A tryptophan in a loop, with a proline immediately before it, was the most distinctive feature of the site studied here. It belonged to a GNAT-family acetyltransferase protein from Solirubrobacter, a member of a broad family of enzymes that typically move an acetyl group from acetyl-CoA to a substrate. The binder was a helical minibinder of 87 residues.

Target sequence: MKDLALRALTGADADALTALARACDETYLEWTPKGWAVPDAPPGWANKYLRPEAWIEGAFEPSGRLVATVAFRPSDVAADVAHVGLVFTHPSRWREGIAGALLSRAEAEMVVRGFVSEILWTPDGAPAEAFYRARGWARDGRTEWHPWVGLQMVGYARDLP

Starting binder sequence: GRIEYLIEKAEGVDTDALEDLLENVDKYTPEEVRDIFIDIIEESGVVSEEFLDFLRKNVPTEGDPEAALELAIFFLLEYQGIDPLDR

That tryptophan was the target's W148. With P147 beside it and P42 and P43 from another loop, it formed a largely nonpolar surface, bordered by charged target residues: K48, R51, R73, D76 and E144. In the starting design, binder helix 5 supplied L71, F74 and F75 to W148, while F54 on helix 4 covered the target's D40 to P43. Binder E78 paired with target K48, binder D83 and D86 with target R73, binder K9 with target D76, and binder R2 and R87 with target E144. Every structure and every binding effect described below was computed; none was measured at the bench.

The first candidate carried R2H/F54I/R87K, and it came out behind the template in the prediction. R2, on helix 1, had formed a salt bridge with the target's E144; H2 only grazed that residue. On helix 4, F54 had spanned the target's D40, A41, P42 and P43, whereas I54 kept only P43. K87, near the C-terminus, preserved the salt bridge to E144. The smaller, non-aromatic I54 probably covered less of the proline loop, but the three substitutions were not separated. The template stayed as it was.

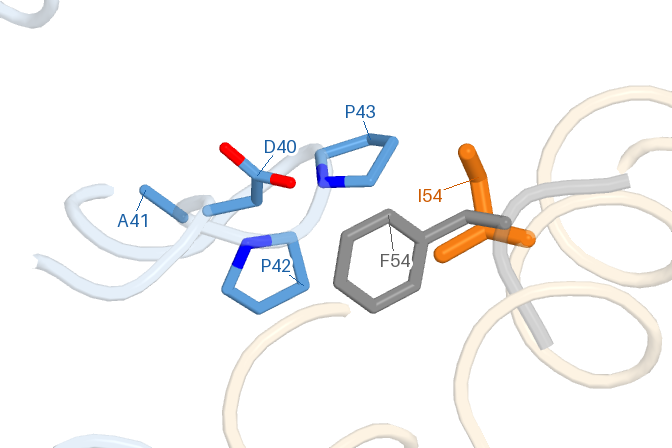
Close-up of F54I, with the old side chain in gray, the new one in orange and the target's D40, A41, P42 and P43 in blue. Only one of the repeated predictions is pictured each time, with dashes for its possible hydrogen bonds; the text follows the consensus of the predictions, so the two can differ.

K9F/F75L/R87F followed on the same template and was computed to be unfavorable. K9, on helix 1, gave up its salt bridge with the target's D76, and F9 found no lasting partner. L75, on helix 5, still met the target's P42 and W148, as F75 had. F87 exchanged the salt bridge to E144 for contacts with the target's W121, H146, V149 and M153. Two charge pairings had therefore disappeared, which may explain the result, though the trial could not say which substitution mattered. The template was retained.

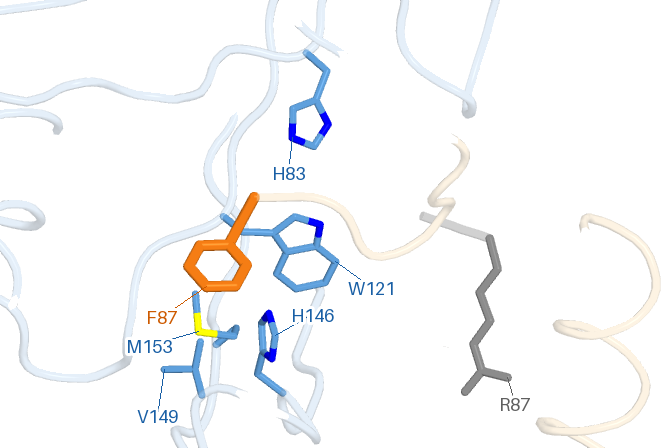
Close-up of R87F beside the target's H83, W121, H146, V149 and M153, with the old binder laid onto the new pose.

The next candidate, E23D/N58H/I73L, came out ahead in the prediction and became the new template. Residues 23, on helix 2, and 73, on helix 5, had no lasting contact with the target before or after. At position 58, on helix 4, N58 had only brushed the target's D40, while H58 hydrogen-bonded to it and rested against it. The larger, aromatic H58 plausibly helped at this edge, but the gain belonged to the three substitutions together.

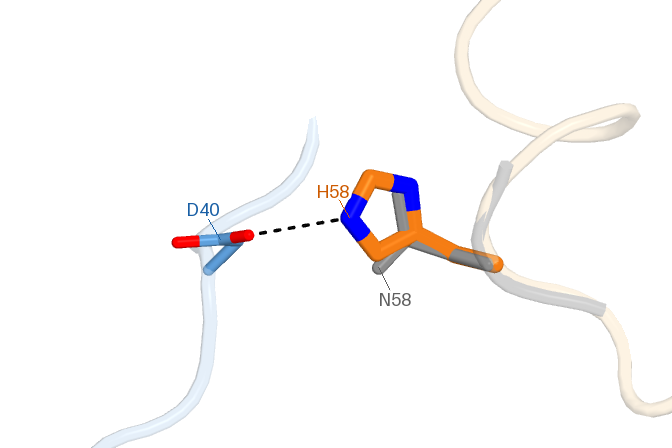
Close-up of N58H, with the target's D40.

G81N, a single substitution in the loop after helix 5, was computed to be strongly unfavorable. G81 had lightly touched the target's N47, K48 and R51; N81 sat more firmly against N47 and K48. Nearby, however, binder Y79 lost both its contact with the target's P43 and its backbone hydrogen bond to N47, and E78 lost its hydrogen bond to W148. The added side chain probably took up room that the neighboring residues needed. The template did not change.

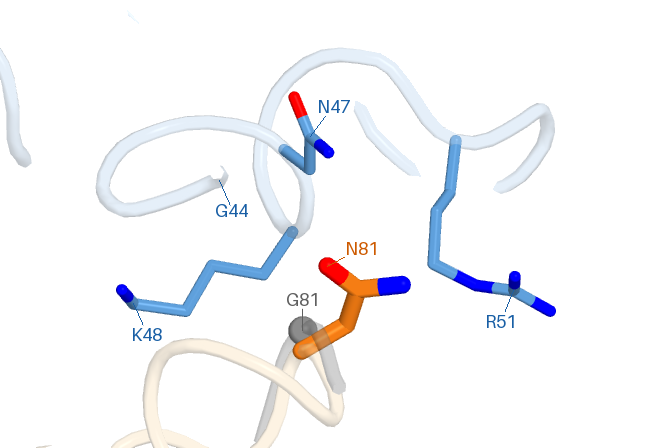
Close-up of G81N, with the target's G44, N47, K48 and R51.

With E50R/F74W/Y79F, the candidate came out behind the template in the prediction. R50, on helix 4, still lay against the target's P43, as E50 had. F79, on helix 5, also kept its contact with P43 and its hydrogen bond to N47, which came from the binder's backbone and did not depend on the tyrosine hydroxyl. The clearest local change was at position 74, on helix 5: F74 had met the target's H146, P147 and W148, but W74 met only P147. The bulkier ring perhaps fitted less well, although no substitution was isolated. The earlier template was kept.

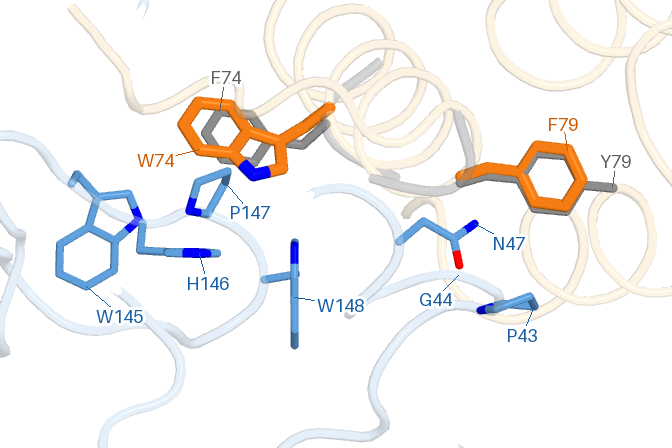
Close-up of F74W and Y79F, with the target's P43, G44, N47, W145, H146, P147 and W148.

V46I, in a binder loop, left the prediction essentially unchanged, and the template stood. Neither V46 nor I46 had a lasting contact with the target. One nonpolar side chain had replaced another away from the interface, so a small effect was unsurprising.

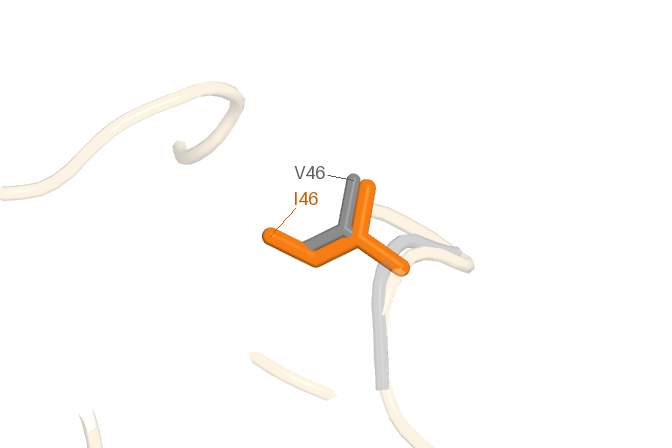
Close-up of V46I, with no target residue close enough to be drawn.

L22K, on helix 2, was likewise computed to be about neutral, and it was not carried forward. The change from a nonpolar to a positively charged side chain was a large one chemically, but neither L22 nor K22 had a lasting contact with the target.

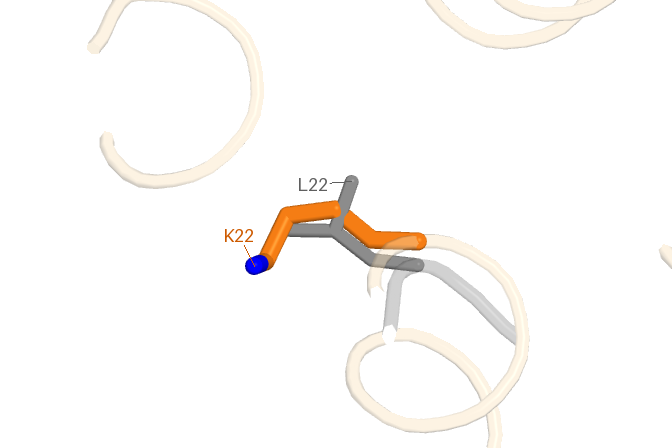
Close-up of L22K, with no target residue close enough to be drawn.

F75L was then tried alone on helix 5; it was computed to be favorable and became the new template. L75 kept the contacts of F75 with the target's P42 and W148. Around it, binder F54 and H58 now reached W148, and the backbone of Q80 hydrogen-bonded to the target's R51, while F74 and E78 withdrew from W148. The smaller leucine may have made room for the helix 4 residues. Since the same substitution had also been part of K9F/F75L/R87F, the earlier deficit more likely came from K9F, R87F or both.

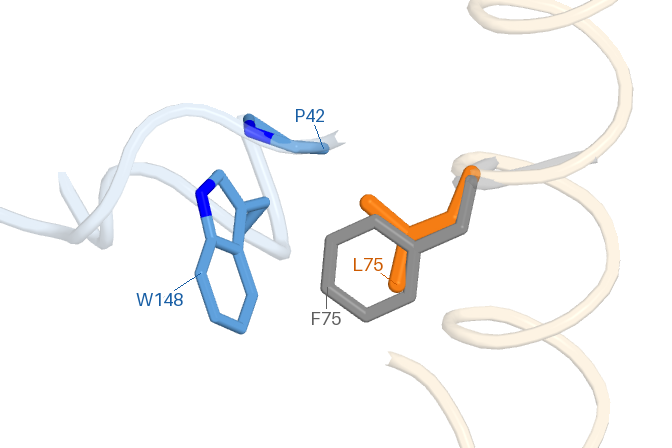
Close-up of F75L, with the target's P42 and W148.

V46I was repeated on this newer template and again made no appreciable difference in the prediction. The loop residue still lacked a lasting contact with the target in either form, and the template remained in place.

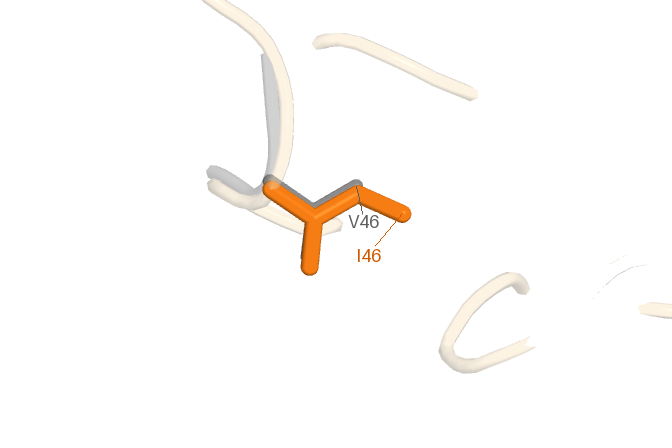
Close-up of V46I on the newer template, with no target residue close enough to be drawn.

D16E, on helix 2, was also predicted to be about even with the template, which was kept. The substitution preserved the negative charge and lengthened the side chain slightly, at a position with no lasting target contact before or after.

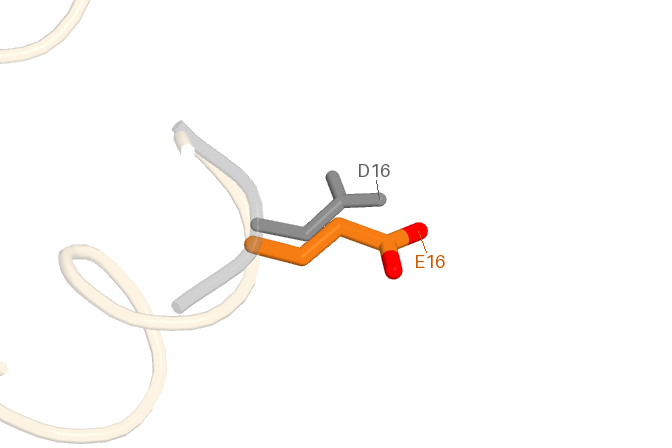
Close-up of D16E, with no target residue close enough to be drawn.

L71E/L75Q/L85A came out far behind in the prediction. L71 had lain against the target's P147 and W148, L75 against P42 and W148, and L85, in the C-terminal loop, against W121 and E144. None of the replacements kept a lasting contact, and the binder shifted on the target. R2 lost its salt bridge with E144, and the new salt bridge between binder E11 and target R51 evidently did not compensate. Removing so much nonpolar surface probably weakened the predicted interface, though the share of each substitution was unknown. The template was unchanged.

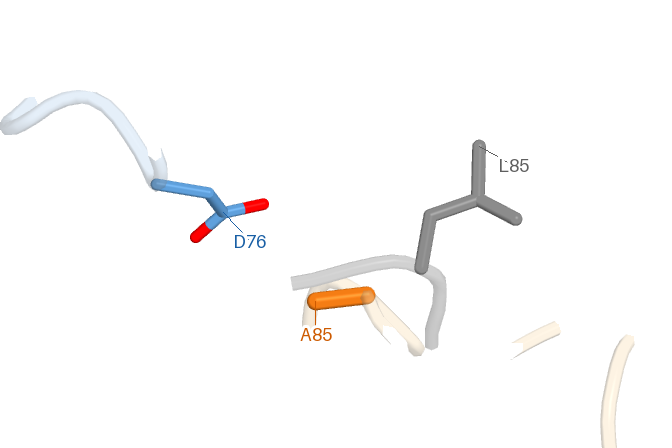
Close-up of L85A, with the target's D76 and the old binder laid onto the new pose.

L22K returned on the current template and was again computed to be about neutral. Position 22 still made no lasting contact with the target, whether leucine or lysine, and the substitution was not adopted.

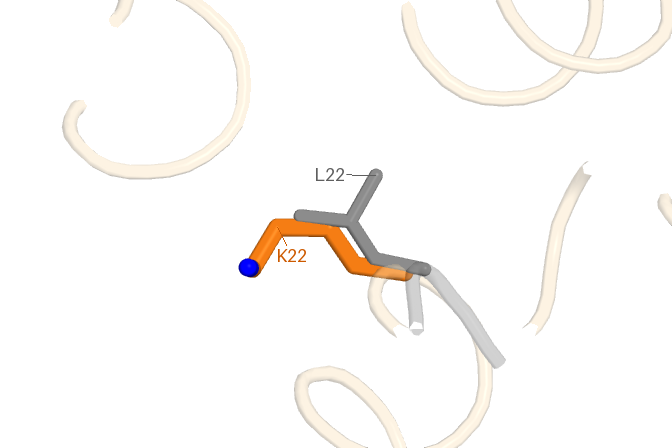
Close-up of L22K on the current template, with no target residue close enough to be drawn.

F74Q, alone on helix 5, was computed to be unfavorable. F74 had rested against the target's H146 and P147; Q74 kept only P147. Binder F54, H58 and L71 also lost their contacts with W148. A polar side chain probably suited this nonpolar surface less well than the aromatic one. The template was retained.

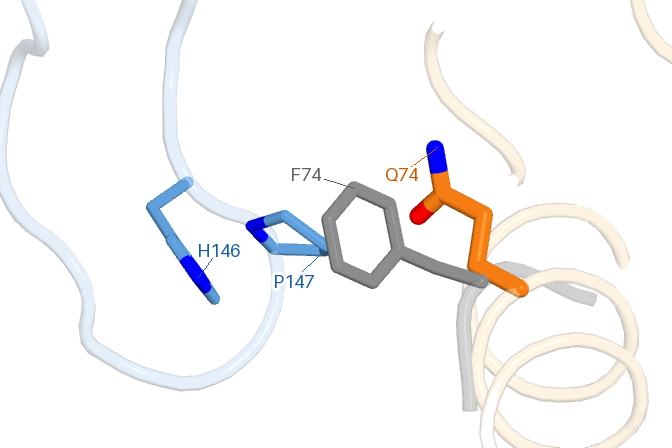
Close-up of F74Q, with the target's H146 and P147.

F51Q/F54W/L75D came out far behind in the prediction. In the template, F51 had lightly touched the target's P43, F54 had covered A41, P42, P43 and W148, and L75 had met P42 and W148. For the candidate, the binder could not be placed reliably on the target, so no new contacts could be interpreted. A negative charge at position 75 would be expected to fit poorly among nonpolar neighbors, but the three effects could not be divided. The template stood.

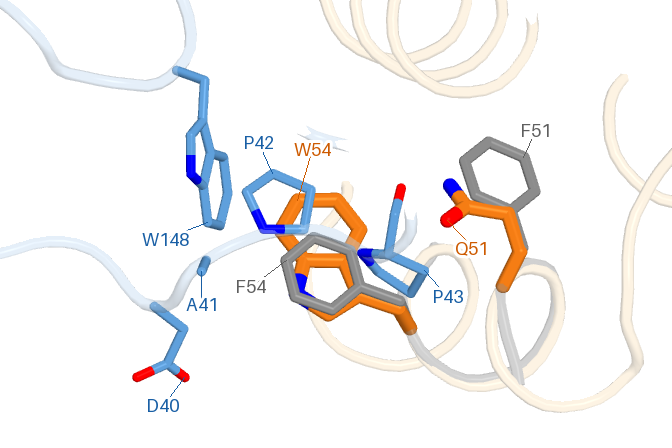
Close-up of F54W and F51Q, with the target's D40, A41, P42, P43 and W148 and the variant laid onto the earlier design's pose.

E78S, a single substitution on helix 5, was computed to be strongly unfavorable. E78 had formed a salt bridge with the target's K48. S78 merely skimmed the target's G44, W45 and N47, and the backbone hydrogen bond from binder Q80 to R51 was lost as well. The uncharged serine could not replace the salt bridge, which probably accounted for much of the deficit. The template did not change.

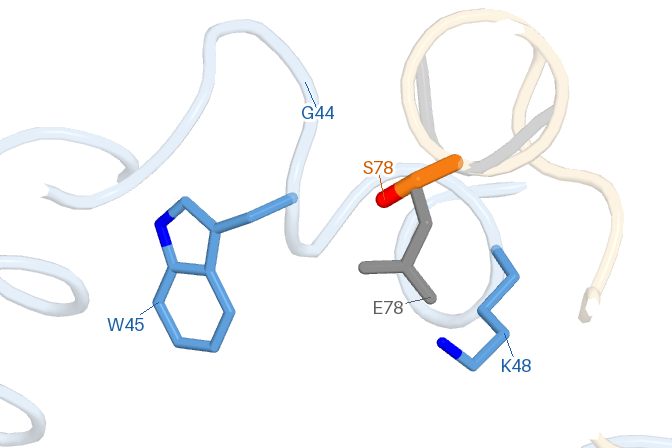
Close-up of E78S, with the target's G44, W45 and K48.

R2A/E50K/R87Y was computed to be unfavorable. R2 had paired with the target's E144 and hydrogen-bonded to the backbone of W145; A2 did neither. K50 made only slight contact with P43, where E50 had rested more firmly. Y87 lay against the target's H146 but gave up the salt bridge to E144. Losing two positive charges near E144 offered a plausible reason, without singling out any substitution. The template was kept.

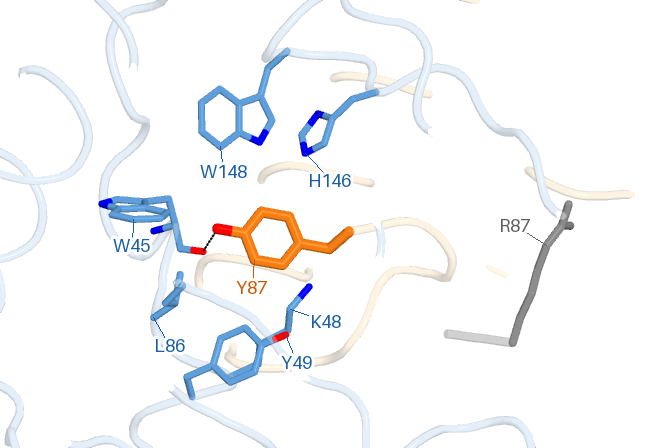
Close-up of R87Y, with the target's W45, K48, Y49, L86, H146 and W148 and the old binder laid onto the new pose.

The best design was therefore the template formed by E23D/N58H/I73L followed by F75L, and it was computed to be far better than the starting design.

Final binder sequence: GRIEYLIEKAEGVDTDALEDLLDNVDKYTPEEVRDIFIDIIEESGVVSEEFLDFLRKHVPTEGDPEAALELALFLLLEYQGIDPLDR

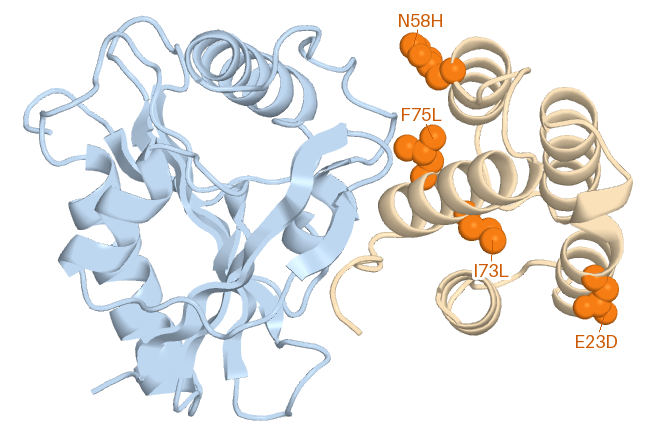
The whole final complex, with the target in pale blue, the binder in pale orange and the side chains that differ from the start as orange spheres.

Taken together, the predictions favored a binder that presented nonpolar side chains to the target's P42, P43, P147 and W148 and placed charges around them. Leucine was preferred to phenylalanine at position 75, and phenylalanine to glutamine at 74; tryptophan at 74 also appeared in a losing combination. Leucines at 71 and 85 and phenylalanine at 54 matched the same nonpolar pattern, but their replacements were tested only in groups. H58 was promising on similar terms, since its gain was shared.

Of the charged positions, E78 had the clearest support, as its pairing with the target's K48 was lost in a single substitution. Arginines at 2 and 87 suited the target's acidic E144, although the evidence again came from combinations, and lysine at 87 kept the salt bridge in a candidate that still fell behind. Binder D83 and D86 paired with the target's R73 but were never varied, and D86 also lay close to the like-charged D76. The predictions advised against adding a side chain at G81, removing the charge at 78, or putting polar or acidic groups against the tryptophan and prolines. Positions 16, 22 and 46, away from the interface, tolerated the substitutions tried and offered little leverage on predicted binding.